The target was an acyl-CoA thioesterase from Pseudomonadota, or possibly one domain of it; enzymes of this family hydrolyse acyl-CoA thioesters. Its site combined a largely hydrophobic helical surface with an adjacent β-sheet, whose edge offered backbone groups for hydrogen bonding.

Target sequence: MPADTNAYGDIFGGWLVSLMDAAAGLIAARRAKGRAVTVAMDGMQFLHPVKVGDEVSVYGEITRVGRTSMTIQVEAWRRLRESEDTCKVTEAVFTFVAIDENGRPRPVGG

Starting binder, a nanobody (VHH): QVQLQESGGGLVQAGGSLRLSCAASGSSLSNANVGWYRQAPGKQREFVAISLRGATIYAGSVKGRFTISRDNAKNTVYLQMNSLEPEDTAVYYCNVEEGSTEYWGQGTQVTVSA

In silico complex, binder last:
């Protein structure tokens, strides 16, 4: 059910979470030089709504690299289309695990 | 085949600004993930900014200083770099991901002097 996404927000929240996950995934895959998958999303905070027409920017930063895992702090910000003002609308911590071609965890390496 | 040509690099003093351009040919950018990466001497290539349709993604180290944008009519992606610091010195590469295929430009040198 589409309504079952409410642990991460409503339908707009689901779209935003999907975007944040995609952003963190690109960051993780680049760091791991290969495939990486999301294993956790923690501390998800929906601070402000996103409206049709708003520009959305996502900021991501790896804060920890373990043997197979990467922790990424992610924020989403909106710019109101009627003004220059921006505000943070969502933040969360994502955990990714590097995987091999069989889908098994592998060292992030370097 | 997609071809990417970066331009706009150069030498700039700390605190200054540069605007990088990446012109694409051979394919439309309108449905592609486009981005900028950089590689400093002796370091690994690192993520800087990516434009997804409808949103933008930035490395935390460039938050508030760099802005990625695109002009689909000119088939060009831009990186506006403000408040440049010596640590931003690197070769900047344009990247386009279309489907499962990834394309890279030749890079443009950015040097930020103290």
């Amino acid at each position: 059910m589409p309504a079952d996404t409410n642990a991460y927000g409503d339908i707009f929240g689901g779209w935003l979470v999907s975007l944040m996950d995609a952003a963190a995934g690109l960051i993780a895959a680049r760091r791991a030089k290969g495939r990486a998958v999301t294993v956790a999303m923690d501390g998800m905070q929906f601070l402000h709504p996103v409206k049709v027409g708003d520009e959305v920017s996502v900021y991501g930063e790896i804060t920890r690299v373990g043997r197979t895992s990467m922790t990424i702090q992610v924020e989403a910000w909106r710019r109101l289309r009627e003004s220059e003002d921006t505000c943070k609308v969502t933040e969360a911590v994502f955990t990714f695990v590097a995987i091999d071609e069989n889908g098994r965890p592998r060292p992030v390496g370097g | 085949q997609v071809q990417l040509q970066e331009s706009g690099g150069g030498l700039v003093q700390a605190g200054g600004s540069l605007r990088l351009s990446c012109a694409a040919s051979g394919s439309s950018l309108s449905n592609a993930n486009v981005g900028w990466y950089r590689q400093a001497p002796g370091k690994q290539r690192e993520f800087v900014a990516i434009s997804l349709r409808g949103a933008t993604i930035y490395a935390g180290s460039v938050k508030g200083r760099f802005t990625i944008s695109r002009d689909n009519a000119k088939n060009t992606v831009y990186l506006q770099m403000n408040s440049l610091e010596p640590e931003d010195t690197a070769v900047y590469y344009c990247n386009v991901e279309e489907g499962s295929t990834e394309y890279w430009g030749q890079g443009t040198q950015v040097t930020v002097s103290a």

All structures and outcomes here were computed, not measured, and may be mistaken. Residues are numbered sequentially along each chain, without an antibody numbering scheme.

At the start, the backbone of binder T56 and Y58 in CDR2, and of framework G60, paired with that of target V56, V58 and G60. Binder F47, I50, A55 and I57 rested on target I27, L26, L19 and A23, respectively, and binder K63 formed a salt bridge with target E75. Each step changed the running best, initially this design.

The first step, G54T, replaced a CDR2 glycine that only grazed target V56. Computed binding went down, and the change was dropped. The variant could not be placed reliably on the target, so no contacts explain the result. The loop may need a backbone shape that glycine adopts more easily than threonine.

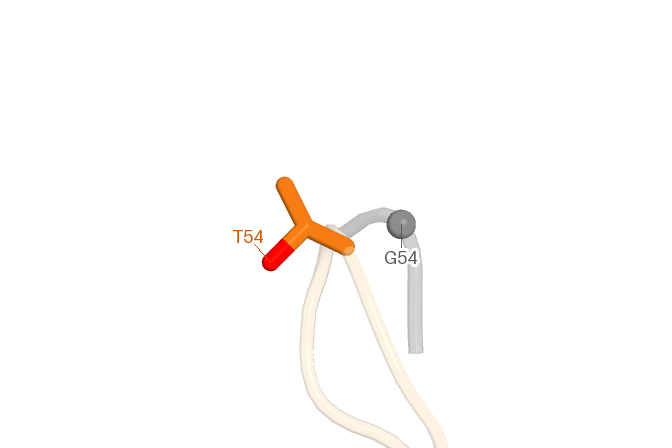
Binder change G54T, with the old residue gray and the new one orange; target residues, otherwise blue, are too distant to be drawn. Only one of the repeated predictions is pictured each time, with dashes for its possible hydrogen bonds; some don't hold up in repeat predictions, and the text doesn't count them.

Step 2 made A59H in CDR2, where alanine had marginal contact with target G60. The change was predicted to stabilize the complex and entered the running best. The histidine lay against target E61, which suggests that its polar ring reached an acidic neighbour too distant for a methyl group. A hydrogen bond from binder T56 to target S57 was lost along the way.

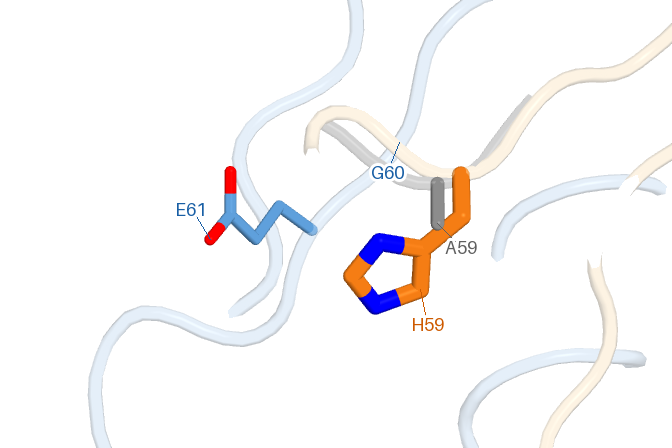
Binder change A59H with target G60 and E61.

In step 3, A55G removed a CDR2 methyl group that sat against target L19 and V56. This was predicted to destabilize the complex, so alanine stayed. Glycine hardly reached either residue, and binder R53 lost its hydrogen bond to target S18, although binder T56 regained its bond to target S57. The methyl probably filled a small hydrophobic space and steadied the loop.

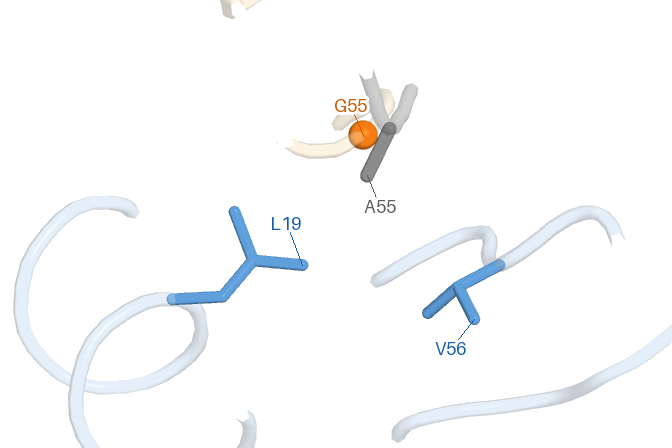
Binder change A55G with target L19 and V56.

Step 4 was Y58R. The tyrosine had lain over target S57 and Y59 while its backbone bonded to target V58 and G60. Computed binding fell sharply, and the running best stood. No dependable bound arrangement emerged, so it is only an inference that a flexible, charged chain could not replace the aromatic ring on the sheet.

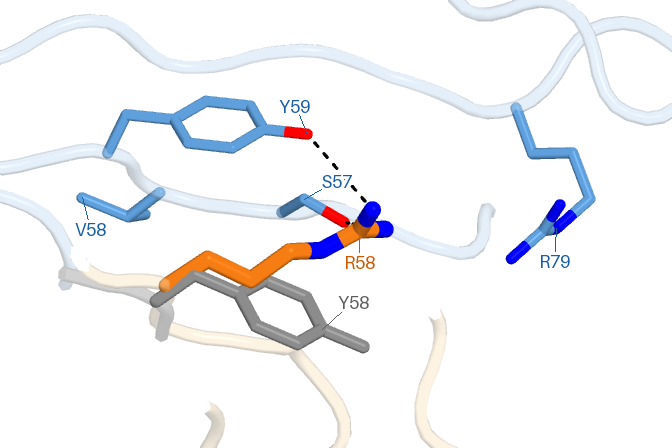
Binder change Y58R with target S57, V58, Y59 and R79.

Step 5, T56S, altered a residue whose backbone paired with target V56 and V58. Computed binding went up, and serine was carried forward with H59. The pairing persisted, and binder L52 gained contact with target A22. Removing the β-branch may have let CDR2 settle against the helix, though the contacts of position 56 itself gave no explanation.

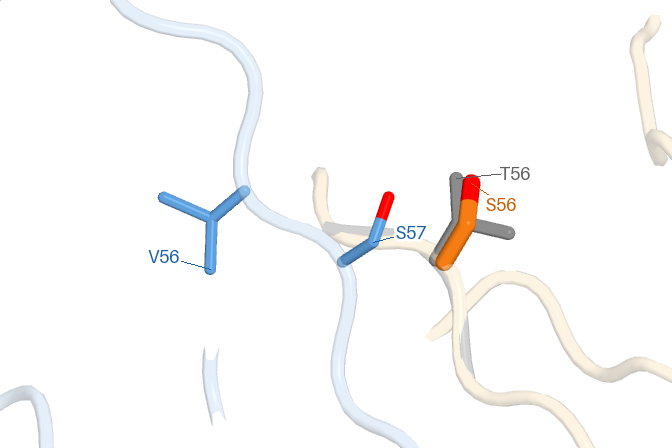
Binder change T56S with target V56 and S57.

With Y58W, step 6 enlarged the aromatic side chain covering target S57 and Y59. The prediction was a less stable complex, and tyrosine was retained. Tryptophan preserved the backbone bonds and the contact with target Y59 but no longer rested on target S57. Ring shape therefore seemed to matter, beyond aromatic character alone.

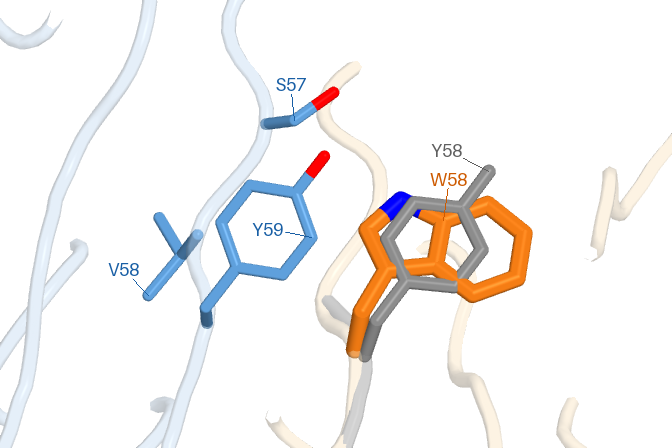
Binder change Y58W with target S57, V58 and Y59.

Step 7 introduced R53S in CDR2, where arginine hydrogen-bonded to target S18 and leaned on target L19. Computed binding declined, and the change was set aside. Serine made no lasting contact, and binder L52 left target A22. Arginine offers both a long aliphatic stem and a hydrogen-bonding tip, and serine was probably too short to do the work of either.

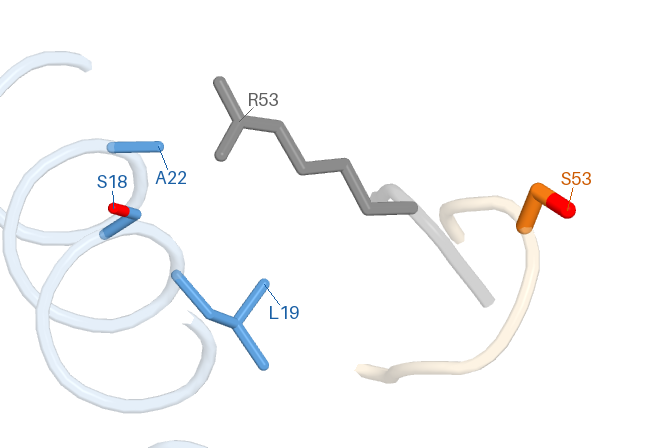
Binder change R53S with target S18, L19 and A22.

Step 8 repeated Y58R, now alongside binder S56, again replacing the ring that lay on target S57 and Y59. It was predicted to destabilize the complex greatly and was discarded. This time contacts could be assigned: arginine hydrogen-bonded to both residues, still touched target Y59 and kept its backbone bonds. However, it no longer packed against target S57, and binder S56 lost its backbone bond to target V56. New polar contacts apparently could not repay the loss of a flat ring and part of the strand pairing.

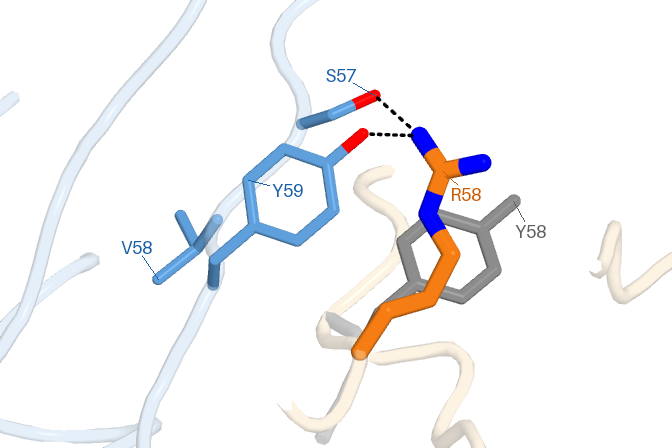
Binder change Y58R with target S57, V58 and Y59.

In step 9, I57M replaced the CDR2 isoleucine resting on target A23. Computed binding went down, leaving the running best as it was. Methionine reached target V58 as well as A23, while binder L52 lost target A22. An unbranched chain gives up more freedom when it is fixed in place, which may have outweighed its longer reach.

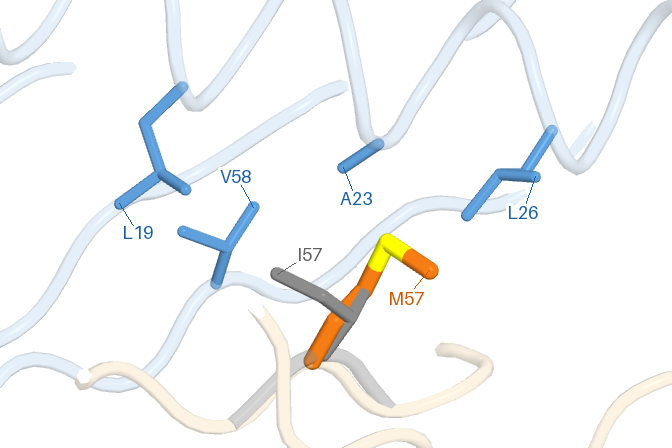
Binder change I57M with target L19, A23, L26 and V58.

Step 10, R53I, put a hydrophobic residue in place of the arginine that met target S18 and L19. The complex was predicted to be destabilized, so arginine remained. Isoleucine found no steady partner, binder L52 parted from target A22, and binder A55 from target V56. Together with the serine result, this suggested that the position needed reach, and that neither polarity nor hydrophobicity on a shorter chain would serve.

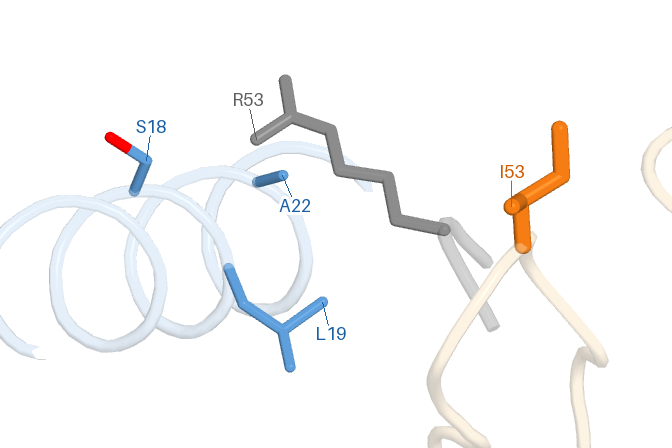
Binder change R53I with target S18, L19 and A22.

Step 11 combined S56L/E102D. The serine backbone had paired with target V56 and V58, and the CDR3 glutamate had formed a salt bridge with target R30. Computed binding was essentially unchanged, and neither change was kept. Aspartate maintained the salt bridge, while leucine kept only the backbone pairing with target V58. Binder A55 lost target V56, and binder N95 gained a hydrogen bond to target R30. Gains and losses may have cancelled, but the two changes were not tested separately.

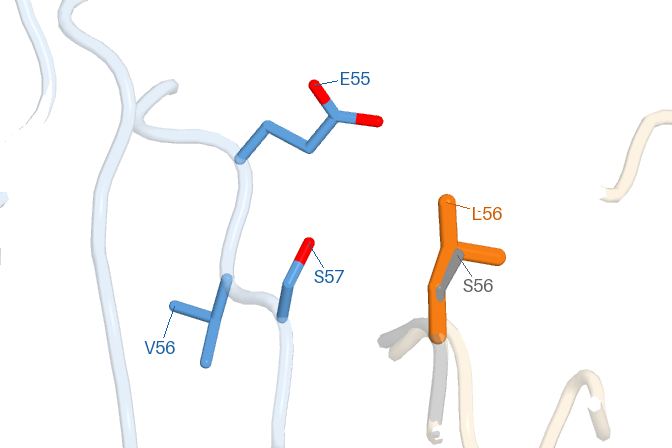
Binder change S56L with target E55, V56 and S57.

In step 12, R53S/I57F replaced both the arginine on target S18 and L19 and the isoleucine on target A23. Computed binding dropped steeply, and the pair was rejected. Serine again lacked a stable contact, while phenylalanine touched target A23 and V58. Since R53S alone had cost less, phenylalanine probably added a penalty, perhaps by being too bulky for the space between helix and strand.

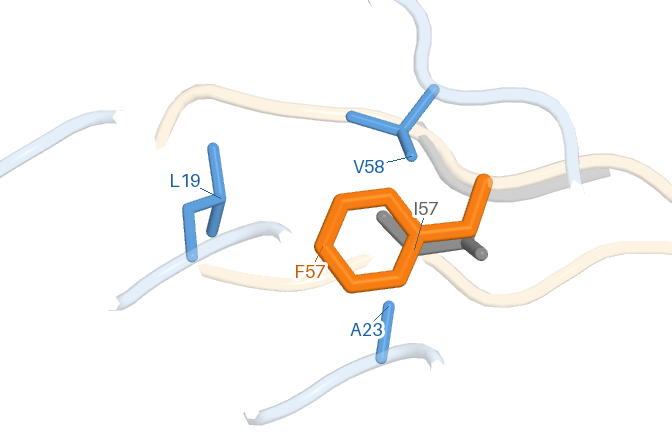
Binder change I57F with target L19, A23 and V58.

Step 13, L52A, shortened a CDR2 leucine that lay against target L19 and A22. This was predicted to destabilize the complex and went no further. Alanine had no persistent contact, binder R53 came off target L19, and framework Y37 of the binder lost a hydrogen bond to target R30. The leucine likely both covered hydrophobic surface and helped position the binder along the helix.

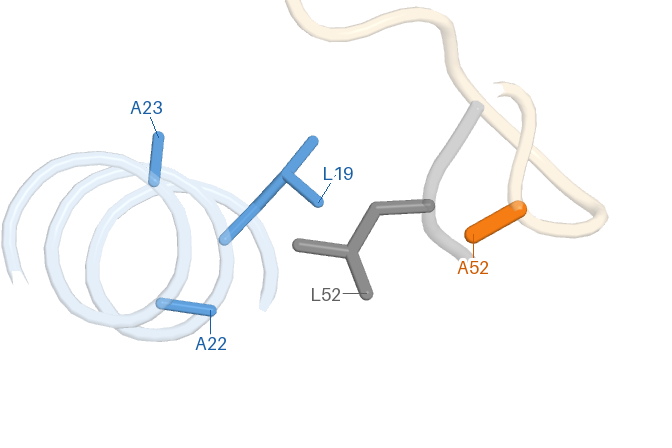
Binder change L52A with target L19, A22 and A23.

Step 14 made H59E at the histidine lying against target E61. Computed binding decreased, so histidine stayed. Glutamate merely brushed target G60, and binder R53 lost its hold on target S18 and L19. Repulsion between the new carboxylate and target E61 is a plausible cause, along with the loss of the ring contact that alanine had also lacked.

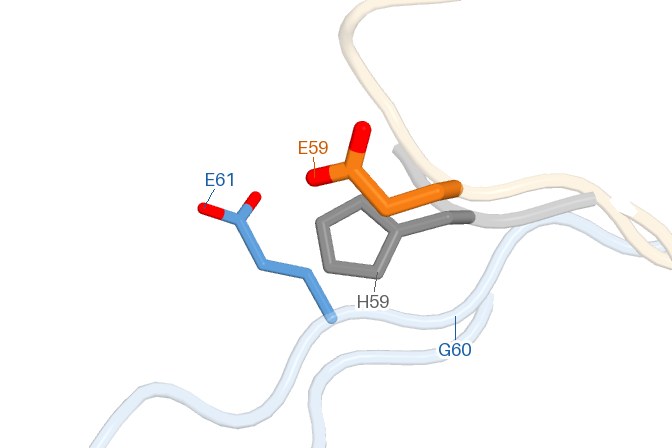
Binder change H59E with target G60 and E61.

In step 15, N95F replaced a CDR3 asparagine that lightly touched target R30. The predicted stability of the complex held about level, and the change was not adopted. Phenylalanine did not engage the target consistently, so its extra surface probably went unused. Binder L52 lost target A22 without evident cost, a caution against explaining other outcomes by that contact alone.

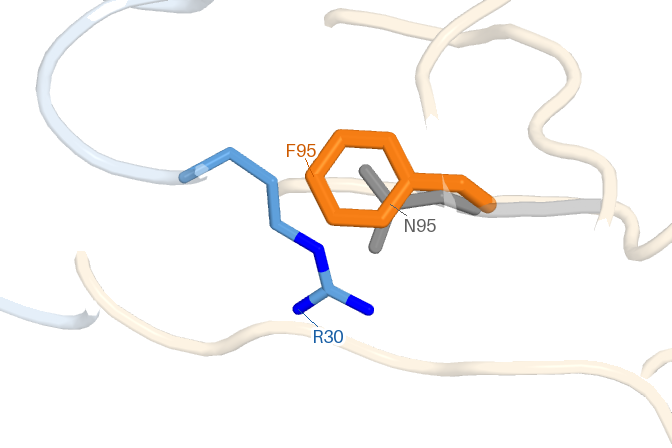
Binder change N95F with target R30.

Step 16 returned to A55G, now with binder S56 present, removing the methyl that met target L19 and V56. Computed binding went down again, and alanine was kept. Glycine only skimmed those residues, binder L52 lost target A22, and binder R53 lost target S18 and L19. These wider losses supported the idea that alanine helped seat the neighbouring loop residues.

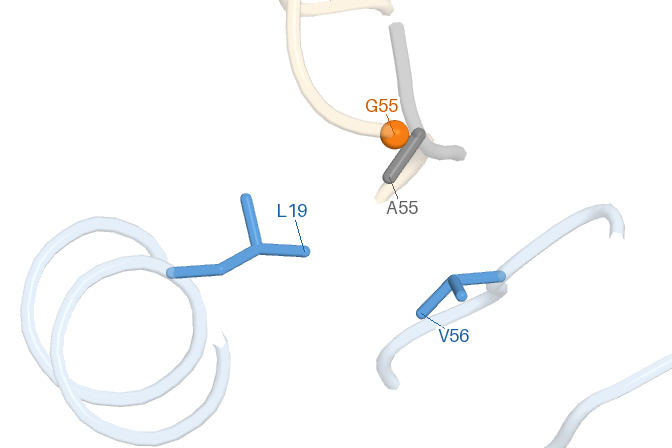
Binder change A55G with target L19 and V56.

Step 17, A55M, lengthened the same side chain beside target L19 and V56. It too was predicted to destabilize the complex and was dropped. Methionine kept target L19 but not V56, and binder L52 and R53 suffered the same losses as with glycine, although binder N95 gained a hydrogen bond to target R30. With both a smaller and a larger residue disfavored, the space appeared to suit roughly a methyl group.

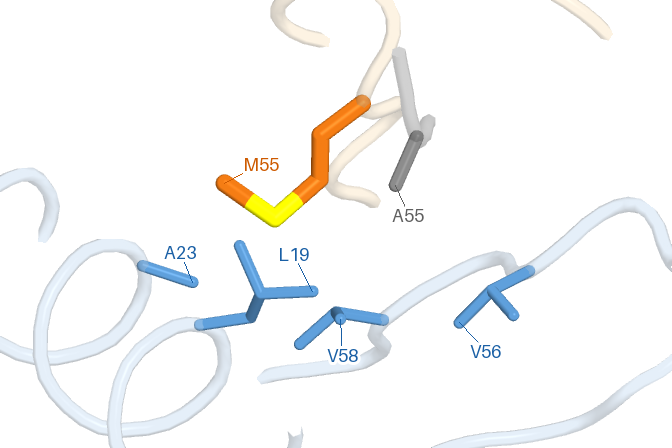
Binder change A55M with target L19, A23, V56 and V58.

Step 18 combined I57L/E97N. The isoleucine had rested on target A23, while the CDR3 glutamate had no regular target partner. Computed binding rose, and both changes entered the running best. Leucine contacted target A23, I27 and V58, and asparagine just reached target R30. Binder L52 gained target A23, and binder N95 hydrogen-bonded to target R30. Leucine may have fitted between helix and strand better than methionine or phenylalanine, neither of which packed against target I27. The CDR3 change may also have helped, and neither can be credited alone.

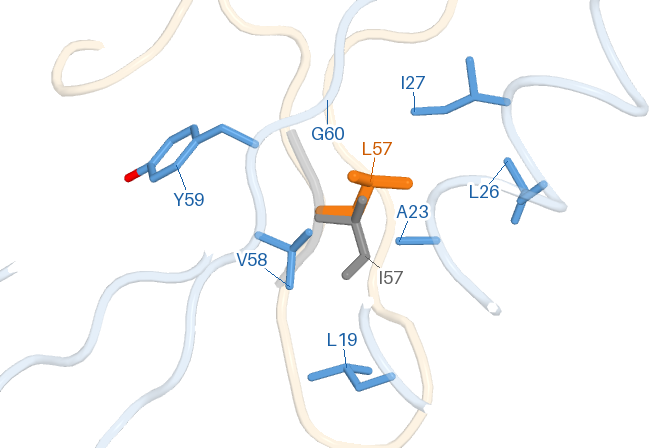
Binder change I57L with target L19, A23, L26, I27 and V58 among the surrounding residues.

The best design overall came from step 18 and carried T56S/I57L/A59H/E97N. Its computed binding was far above that of the start, although the modelled interface was only moderately certain.

Final sequence: QVQLQESGGGLVQAGGSLRLSCAASGSSLSNANVGWYRQAPGKQREFVAISLRGASLYHGSVKGRFTISRDNAKNTVYLQMNSLEPEDTAVYYCNVNEGSTEYWGQGTQVTVSA

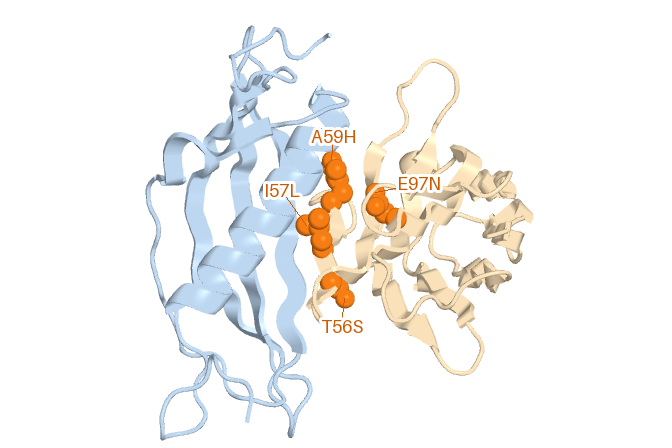
The whole final complex, with the target pale blue, the binder pale orange and the side chains that differ from the start as orange spheres.

For this target, the predictions favored a binder that extended the sheet through the backbone of positions 56, 58 and 60 and laid closely fitted side chains against the helix. On the binder's paired strand, they preferred serine to threonine at 56, tyrosine at 58 over target S57 and Y59, and histidine at 59 beside target E61. Toward the helix, they favored leucine at 52, the long hydrogen-bonding arginine at 53, glycine at 54 and alanine at 55, with leucine at 57 supported only in combination with asparagine at 97.

Around this core, binder F47 and I50 covered target I27 and L26, binder K63 met target Y59, E75 and W77, and binder Y37, N95 and E102 engaged target R30, though few of these positions were tested. The predictions argued against shortening binder residues 52 or 53, threonine at 54, shrinking or enlarging 55, methionine and probably phenylalanine at 57, glutamate at 59, and tryptophan or especially arginine at 58.